Q: Which residue stands out at this site on the target?

A: A histidine on a strand, offering a polar ring beside largely hydrophobic side chains. The target is a PqqD family peptide modification chaperone from Paenibacillus macerans, and the binder is an 89-residue minibinder.

Q: The target sequence is: MSNICKKIKSPCHKVQDDLYLVLSPVGNMVALNESLYFIWDNCNGRKSSHDMAVKLYDLCTNKHEININQMESDIDDAIVSLLEDQLIVRV

The starting binder is: SKREILALVLKLLVALENKDYEAVIEVVEEFIKLLEEQGLVDEELEKSYARLKAIEEADPDLSNEENKEEIEKAANDFLIGIAELENKQ

Here is the predicted structure of the unmutated complex.
């Protein structure tokens, strides 16, 4: 199953550390943490979960403590959540 | 109504993105009036509004950079309060 997704343009504002509020197309205020915001913002219709996992992995300072396959799985779970909140669509 | 609340949320988000601090205070004031009409204002929303009004009184031109940061903090707290109100089920 391909998890190539594209974010829906939505008003978004960081209201505190580790908290973004996004106004979904259906009018719901959705709270995203920094990780979910990163994933949502990187859904450009061309990046796979693996591509995003590699990008996140490169940003981490504790790489030896991180399993990239687990990051990819966590990103897949995040994509499910973002689809349910109607913040992204599958391409 | 839900549509009126949504319209004000959009206005506030746009004002914050544009760094239009006069508009931020104006939108929060409209929001408070709407919520007062519906009996929905709570203590936290009133506190955020009071913070904004205190800043406006101290710096009517909204020219001080530290005050602009405090406006953003108070508006962020207001938005959190609105999100909690909308999600209380």
């Amino acid at each position: 199953m391909s998890n190539i997704c594209k974010k829906i343009k939505s008003p978004c504002h960081k209201v505190q550390d580790d908290l973004y509020l996004v106004l979904s197309p259906v009018g719901n205020m959705v709270a995203l943490n920094e990780s979910l915001y990163f994933i949502w913002d990187n859904c450009n219709g061309r990046k796979s979960s693996h591509d995003m996992a590699v990008k996140l992995y490169d940003l981490c300072t504790n790489k030896h403590e991180i399993n990239i396959n687990q990051m990819e799985s966590d990103i897949d779970d995040a994509i499910v959540s973002l689809l349910e909140d109607q913040l992204i669509v599958r391409v | 109504s839900k549509r009126e609340i949504l319209a004000l949320v959009l206005k506030l988000l746009v004002a914050l993105e544009n760094k239009d601090y006069e508009a931020v205070i104006e939108v929060v004031e409209e929001f408070i009036k709407l919520l007062e009409e519906q009996g929905l204002v709570d203590e936290e929303l009133e506190k955020s509004y009071a913070r904004l009004k205190a800043i406006e009184e101290a710096d009517p031109d909204l020219s001080n950079e530290e005050n602009k940061e405090e406006i953003e903090k108070a508006a962020n707290d207001f938005l959190i309060g609105i999100a909690e109100l909308e999600n209380k089920q």

How do they meet?

A: Binder helix 1 lies against the target's Pro11, His13, Leu23 and Met29, while helix 4 meets His13, Val15, Gln16, Leu19, Leu21 and Met29. All structures and binding outcomes here are computed predictions, and none has been measured.

Q: The first candidate is V9R. Binder Val9, in helix 1, rests against the target's Leu23 and Met29. What happens?

A: It ranks far lower than the start, and no reliable bound arrangement emerges. A long, charged arginine probably fits poorly against those hydrophobic side chains.

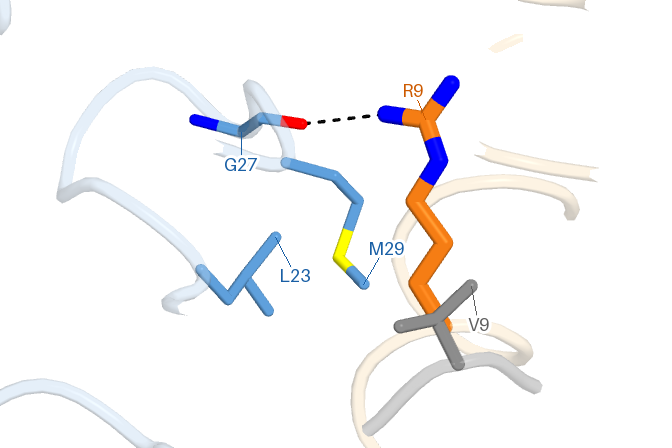
V9R beside target Leu23, Gly27 and Met29, with the old side chain gray, the new one orange and target residues blue. Here and below, any dashes link polar atoms that lie close in one sampled model; the description keeps to bonds found in a majority of the models.

Q: And V14D? Binder Val14, also in helix 1, has no lasting contact with the target.

A: That is a predicted gain, and it becomes the running best. Asp14 makes no lasting contact either, so the interface does not explain the improvement.

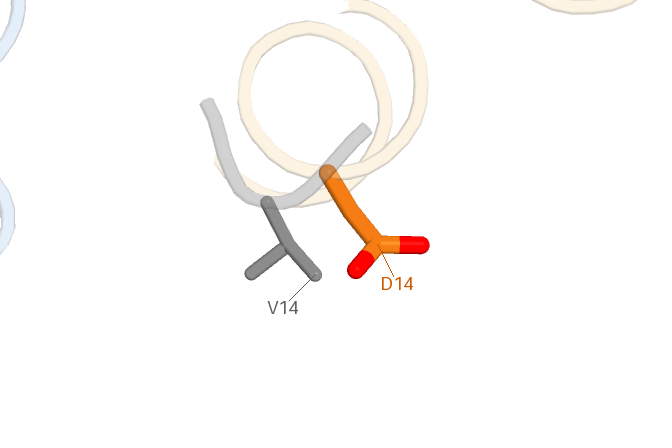
V14D, with no target residue near enough to draw.

Q: What about I80A in helix 4, where binder Ile80 sits against target Val15, Gln16 and Leu19?

A: The calculation strongly disfavors it. Alanine hardly reaches those residues, and although binder Asp77 gains a hydrogen bond to target Gln16, other contacts slip. Isoleucine's hydrophobic bulk seems to be needed here.

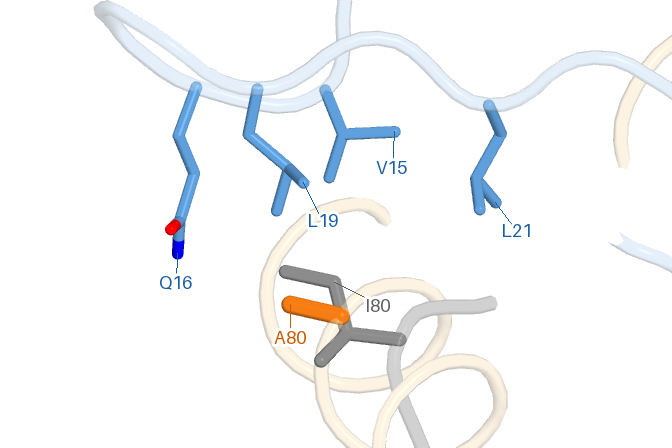
I80A with target Val15, Gln16, Leu19 and Leu21.

Q: How does A83K fare? Binder Ala83, in helix 4, touches target Leu21 and Met29.

A: It ranks higher and is carried forward. Lys83 keeps those contacts and adds a hydrogen bond to the Met29 backbone. Its carbon chain can plausibly lie along the hydrophobic surface while its tip reaches a polar partner.

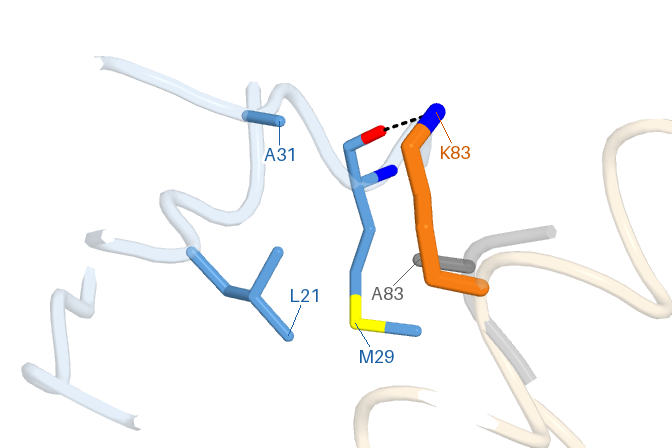
A83K with target Leu21, Met29 and Ala31.

Q: Suppose L6Y, L79I and I80M come together. Binder Leu6, in helix 1, contacts target Leu23 and Gly27; Leu79, in helix 4, contacts Val15; and Ile80 contacts Val15, Gln16 and Leu19.

A: The combination is a predicted loss. Tyr6 adds a hydrogen bond to the backbone of target Ser24, but Ile79 leaves Val15 and Met80 leaves Gln16. Poorer packing along helix 4 may be the cost, though no single mutation can be blamed.

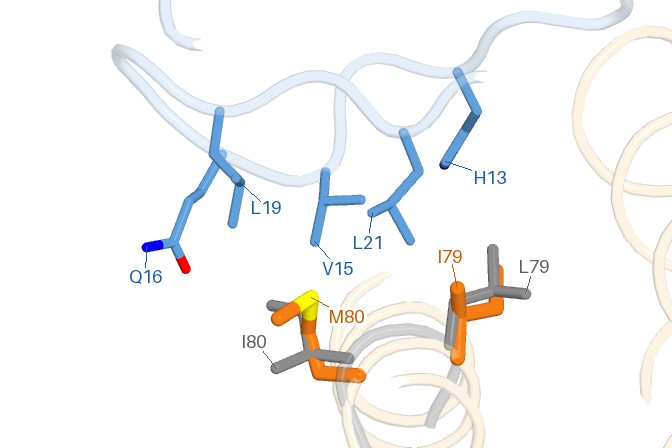
I80M and L79I with target His13, Val15, Gln16, Leu19 and Leu21.

Q: What does L10G do? Binder Leu10, in helix 1, leans on target Leu23.

A: It is favored by the calculation and becomes the running best. Gly10 only grazes the target, and some packing is lost elsewhere. However, binder Leu13 and Asp14 now reach target Pro11, and binder Glu17 forms a hydrogen bond to target His13. Removing the side chain may let this stretch of helix settle closer.

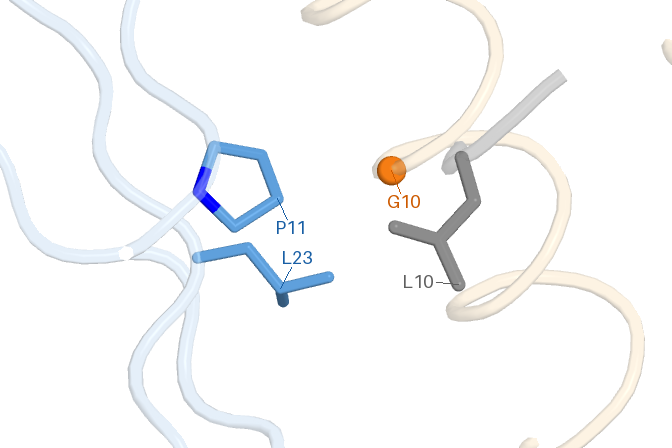
L10G with target Pro11 and Leu23.

Q: And E86V, where binder Glu86 in helix 4 just brushes target Met29?

A: It is predicted to be neutral, so the running best stands. Val86 has no persistent contact. Binder Lys83 loses its backbone hydrogen bond while packing increases elsewhere, and these shifts may cancel.

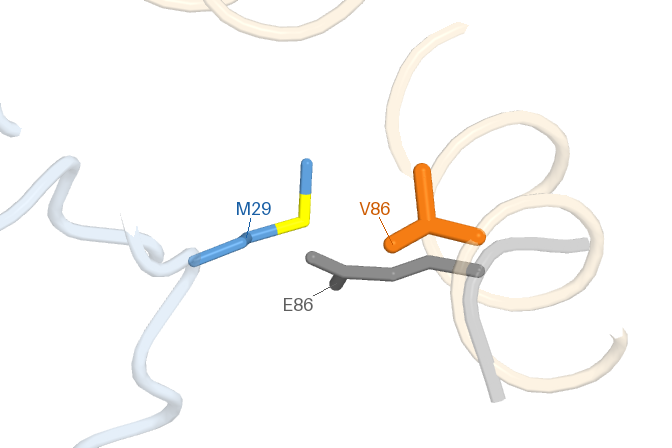
E86V with target Met29.

Q: E17G changes binder Glu17, the helix 1 residue hydrogen-bonded to target His13. What is the result?

A: A large predicted loss. Gly17 scarcely touches the histidine and has no side chain to bond with it, which suggests that the carboxylate is valuable. Glycine may also loosen the helix.

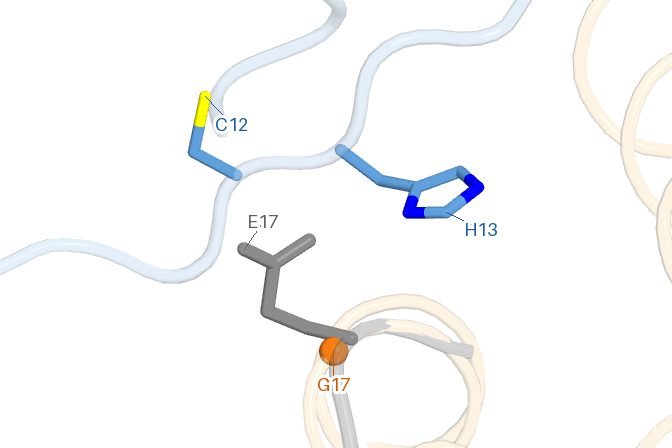
E17G with target Cys12 and His13.

Q: What of L79Y, replacing the binder leucine that lies on target Val15?

A: It ranks far lower, and the binder cannot be placed with confidence. Tyrosine's rigid ring may be too large for a space that suits leucine's shape.

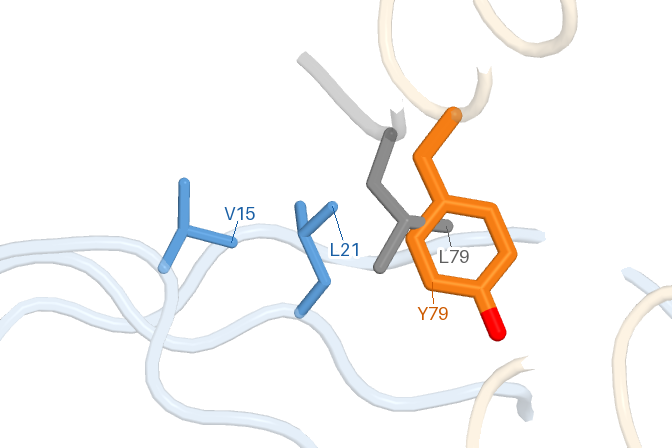
L79Y with target Val15 and Leu21.

Q: How about I80N? In the running best, binder Ile80 contacts target Val15 and Gln16.

A: That is predicted to be strongly deleterious. Asn80 forms a hydrogen bond to Gln16 but gives up the packing on Val15. As with alanine, the loss of a well-fitted hydrophobic side chain seems to outweigh a new polar contact.

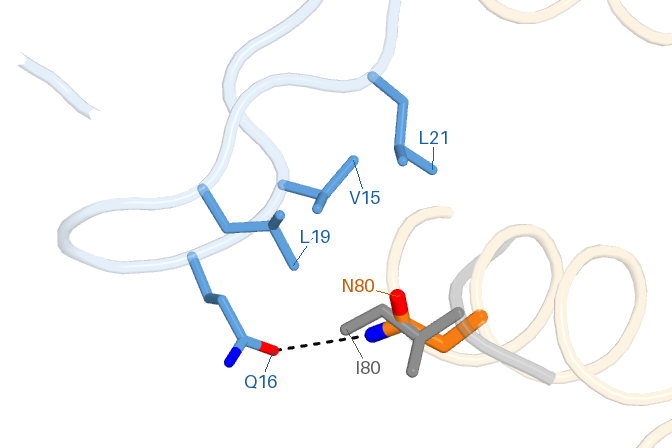
I80N with target Val15, Gln16, Leu19 and Leu21.

Q: And L16F? Binder Leu16, in helix 1, rests on target His13.

A: It is heavily disfavored. Phe16 still touches the histidine, but binder Glu17 and Glu72 lose their hydrogen bonds to it, and binder Asp14 leaves target Pro11. The larger ring probably crowds out the polar partners.

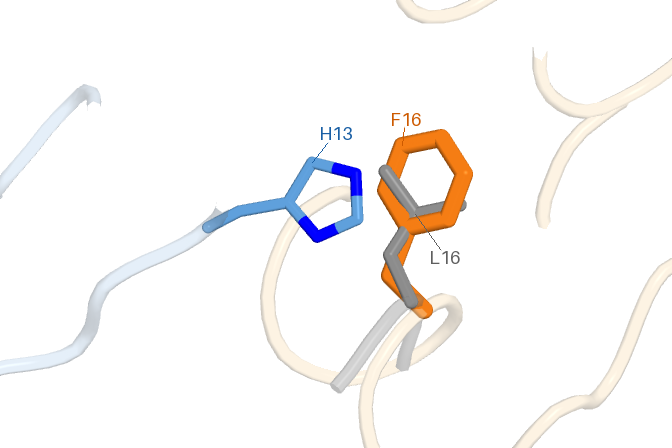
L16F with target His13.

Q: Another candidate combines L6M, N76F and K83S. Binder Leu6 touches target Gly27. Asn76, in helix 4, hydrogen-bonds to target His13 and touches Val15, while Lys83 contacts Met29 and bonds to its backbone.

A: Together they give a large predicted loss, with no dependable model of the complex. Phenylalanine cannot make asparagine's hydrogen bond, and serine lacks lysine's reach. Either could matter, but the mutations' effects cannot be separated.

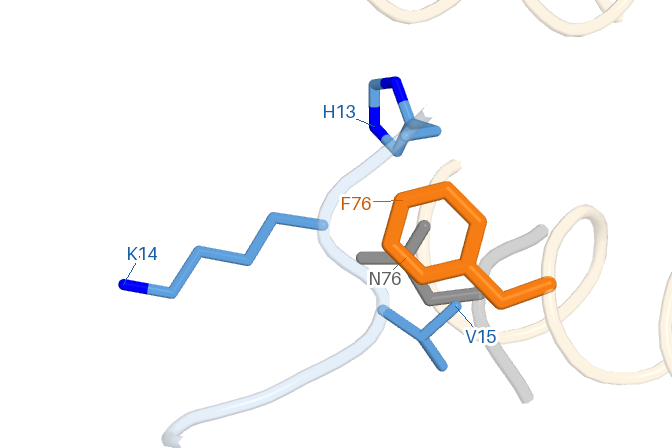
N76F with target His13, Lys14 and Val15.

Q: What happens with D14N, now that binder Asp14 touches target Pro11?

A: The ranking is essentially unchanged, and Asp14 stays. Asn14 makes the same contact, so the negative charge appears unnecessary here.

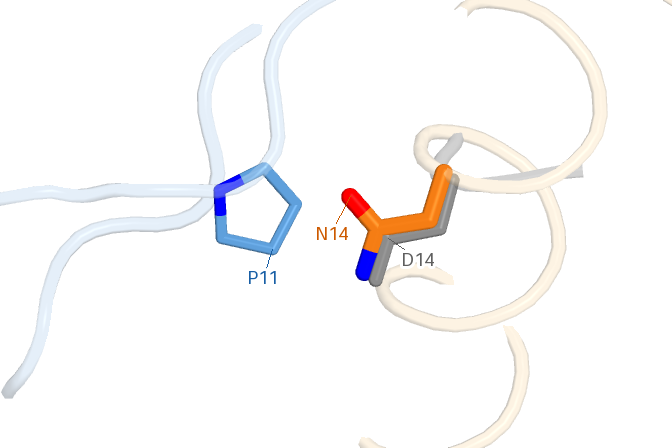
D14N with target Pro11.

Q: And E17R, at the binder glutamate that hydrogen-bonds to target His13?

A: It ranks far below the running best. Arg17 finds no stable contact, and binder Glu72 also loses its bond to the histidine. Like glycine, arginine offers no side-chain hydrogen bond acceptor, which may be what this position requires.

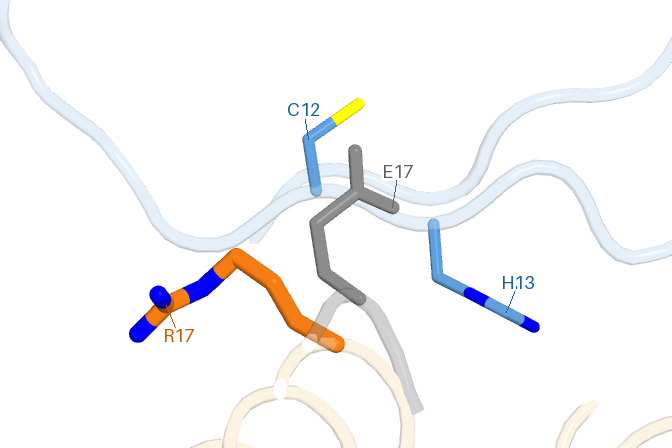
E17R with target Cys12 and His13.

Q: Consider L6N, I25T and K83Y together. Binder Leu6 touches target Gly27, Ile25 in helix 2 has no regular target contact, and Lys83 lies on target Met29, bonded to its backbone.

A: The set is predicted to be beneficial and becomes the running best. Asn6 hydrogen-bonds to the Gly27 backbone, and Thr25 stays out of contact. Tyr83 lacks lysine's hydrogen bond but spreads across target Leu21, Met29 and Ala31. Binder Val9, Leu13 and Ile82 also gain packing. Broader hydrophobic coverage and the new backbone bond could both help, though neither is tested alone.

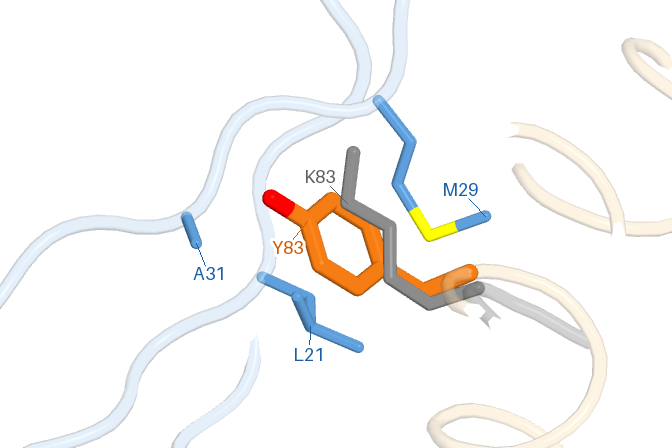
K83Y with target Leu21, Met29 and Ala31.

Q: What about G10Y, L13F and I80Q? Binder Gly10 skims target Pro11 and Leu23. Binder Leu13, in helix 1, contacts target Pro11, His13 and Leu21, and Ile80 contacts Val15 and Gln16.

A: This candidate ranks lower and is set aside. Tyr10 meets Pro11, Phe13 additionally reaches target Cys12, and Gln80 touches Val15 and Leu19 while hydrogen-bonding to Gln16. Yet binder Asp14 loses Pro11, and Glu72 loses its bond to target His13. The added rings may push helix 1 outward, or replacing Ile80 may be responsible.

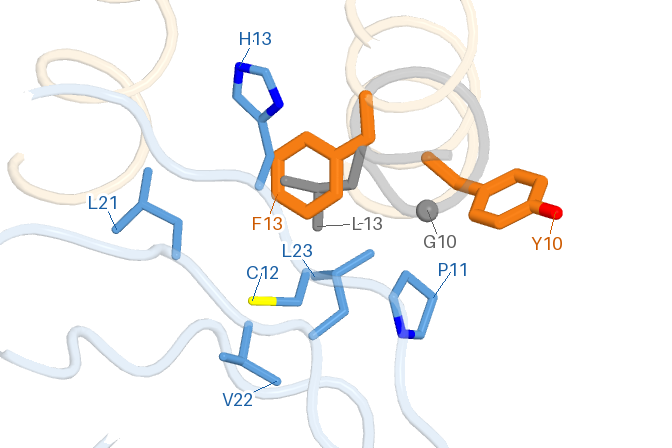
L13F and G10Y with target Pro11, Cys12, His13, Leu21, Val22 and Leu23.

Q: Which design is best overall?

A: The one carrying L6N, L10G, V14D, I25T and A83Y relative to the start. It ranks far higher than the starting binder, and its predicted interface is confident.

Its sequence is: SKREINALVGKLLDALENKDYEAVTEVVEEFIKLLEEQGLVDEELEKSYARLKAIEEADPDLSNEENKEEIEKAANDFLIGIYELENKQ

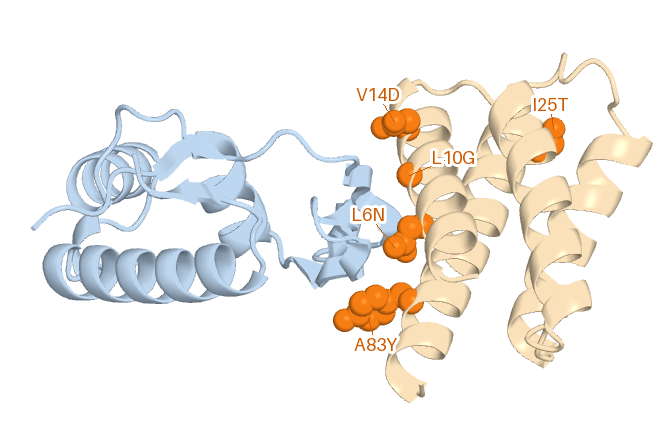
The final complex, with the target pale blue, the binder pale orange and side chains that differ from the start as orange spheres.

Q: What does this target want from a binder?

A: The predictions favor surrounding the target's His13 with hydrogen-bonding partners, here binder Glu17, Glu72 and Asn76, with Leu16 alongside the ring. They also favor well-fitted aliphatic side chains: binder Val9 on target Leu23 and Met29, Leu13 on Pro11, His13 and Leu21, and Leu79 and Ile80 on Val15.

Binder position 83 has room for a long or aromatic side chain over target Leu21, Met29 and Ala31. Position 10 does well with glycine, and position 14 with aspartate or asparagine. Asn6 reaches the target's Gly27 backbone, although its individual contribution is unknown.

The calculations argue against arginine at binder position 9, aromatic rings at 16 or 79, a small or polar replacement for Ile80, and giving up Glu17. New contacts elsewhere do not appear to make up for disturbing the hydrogen bonds around the target's histidine.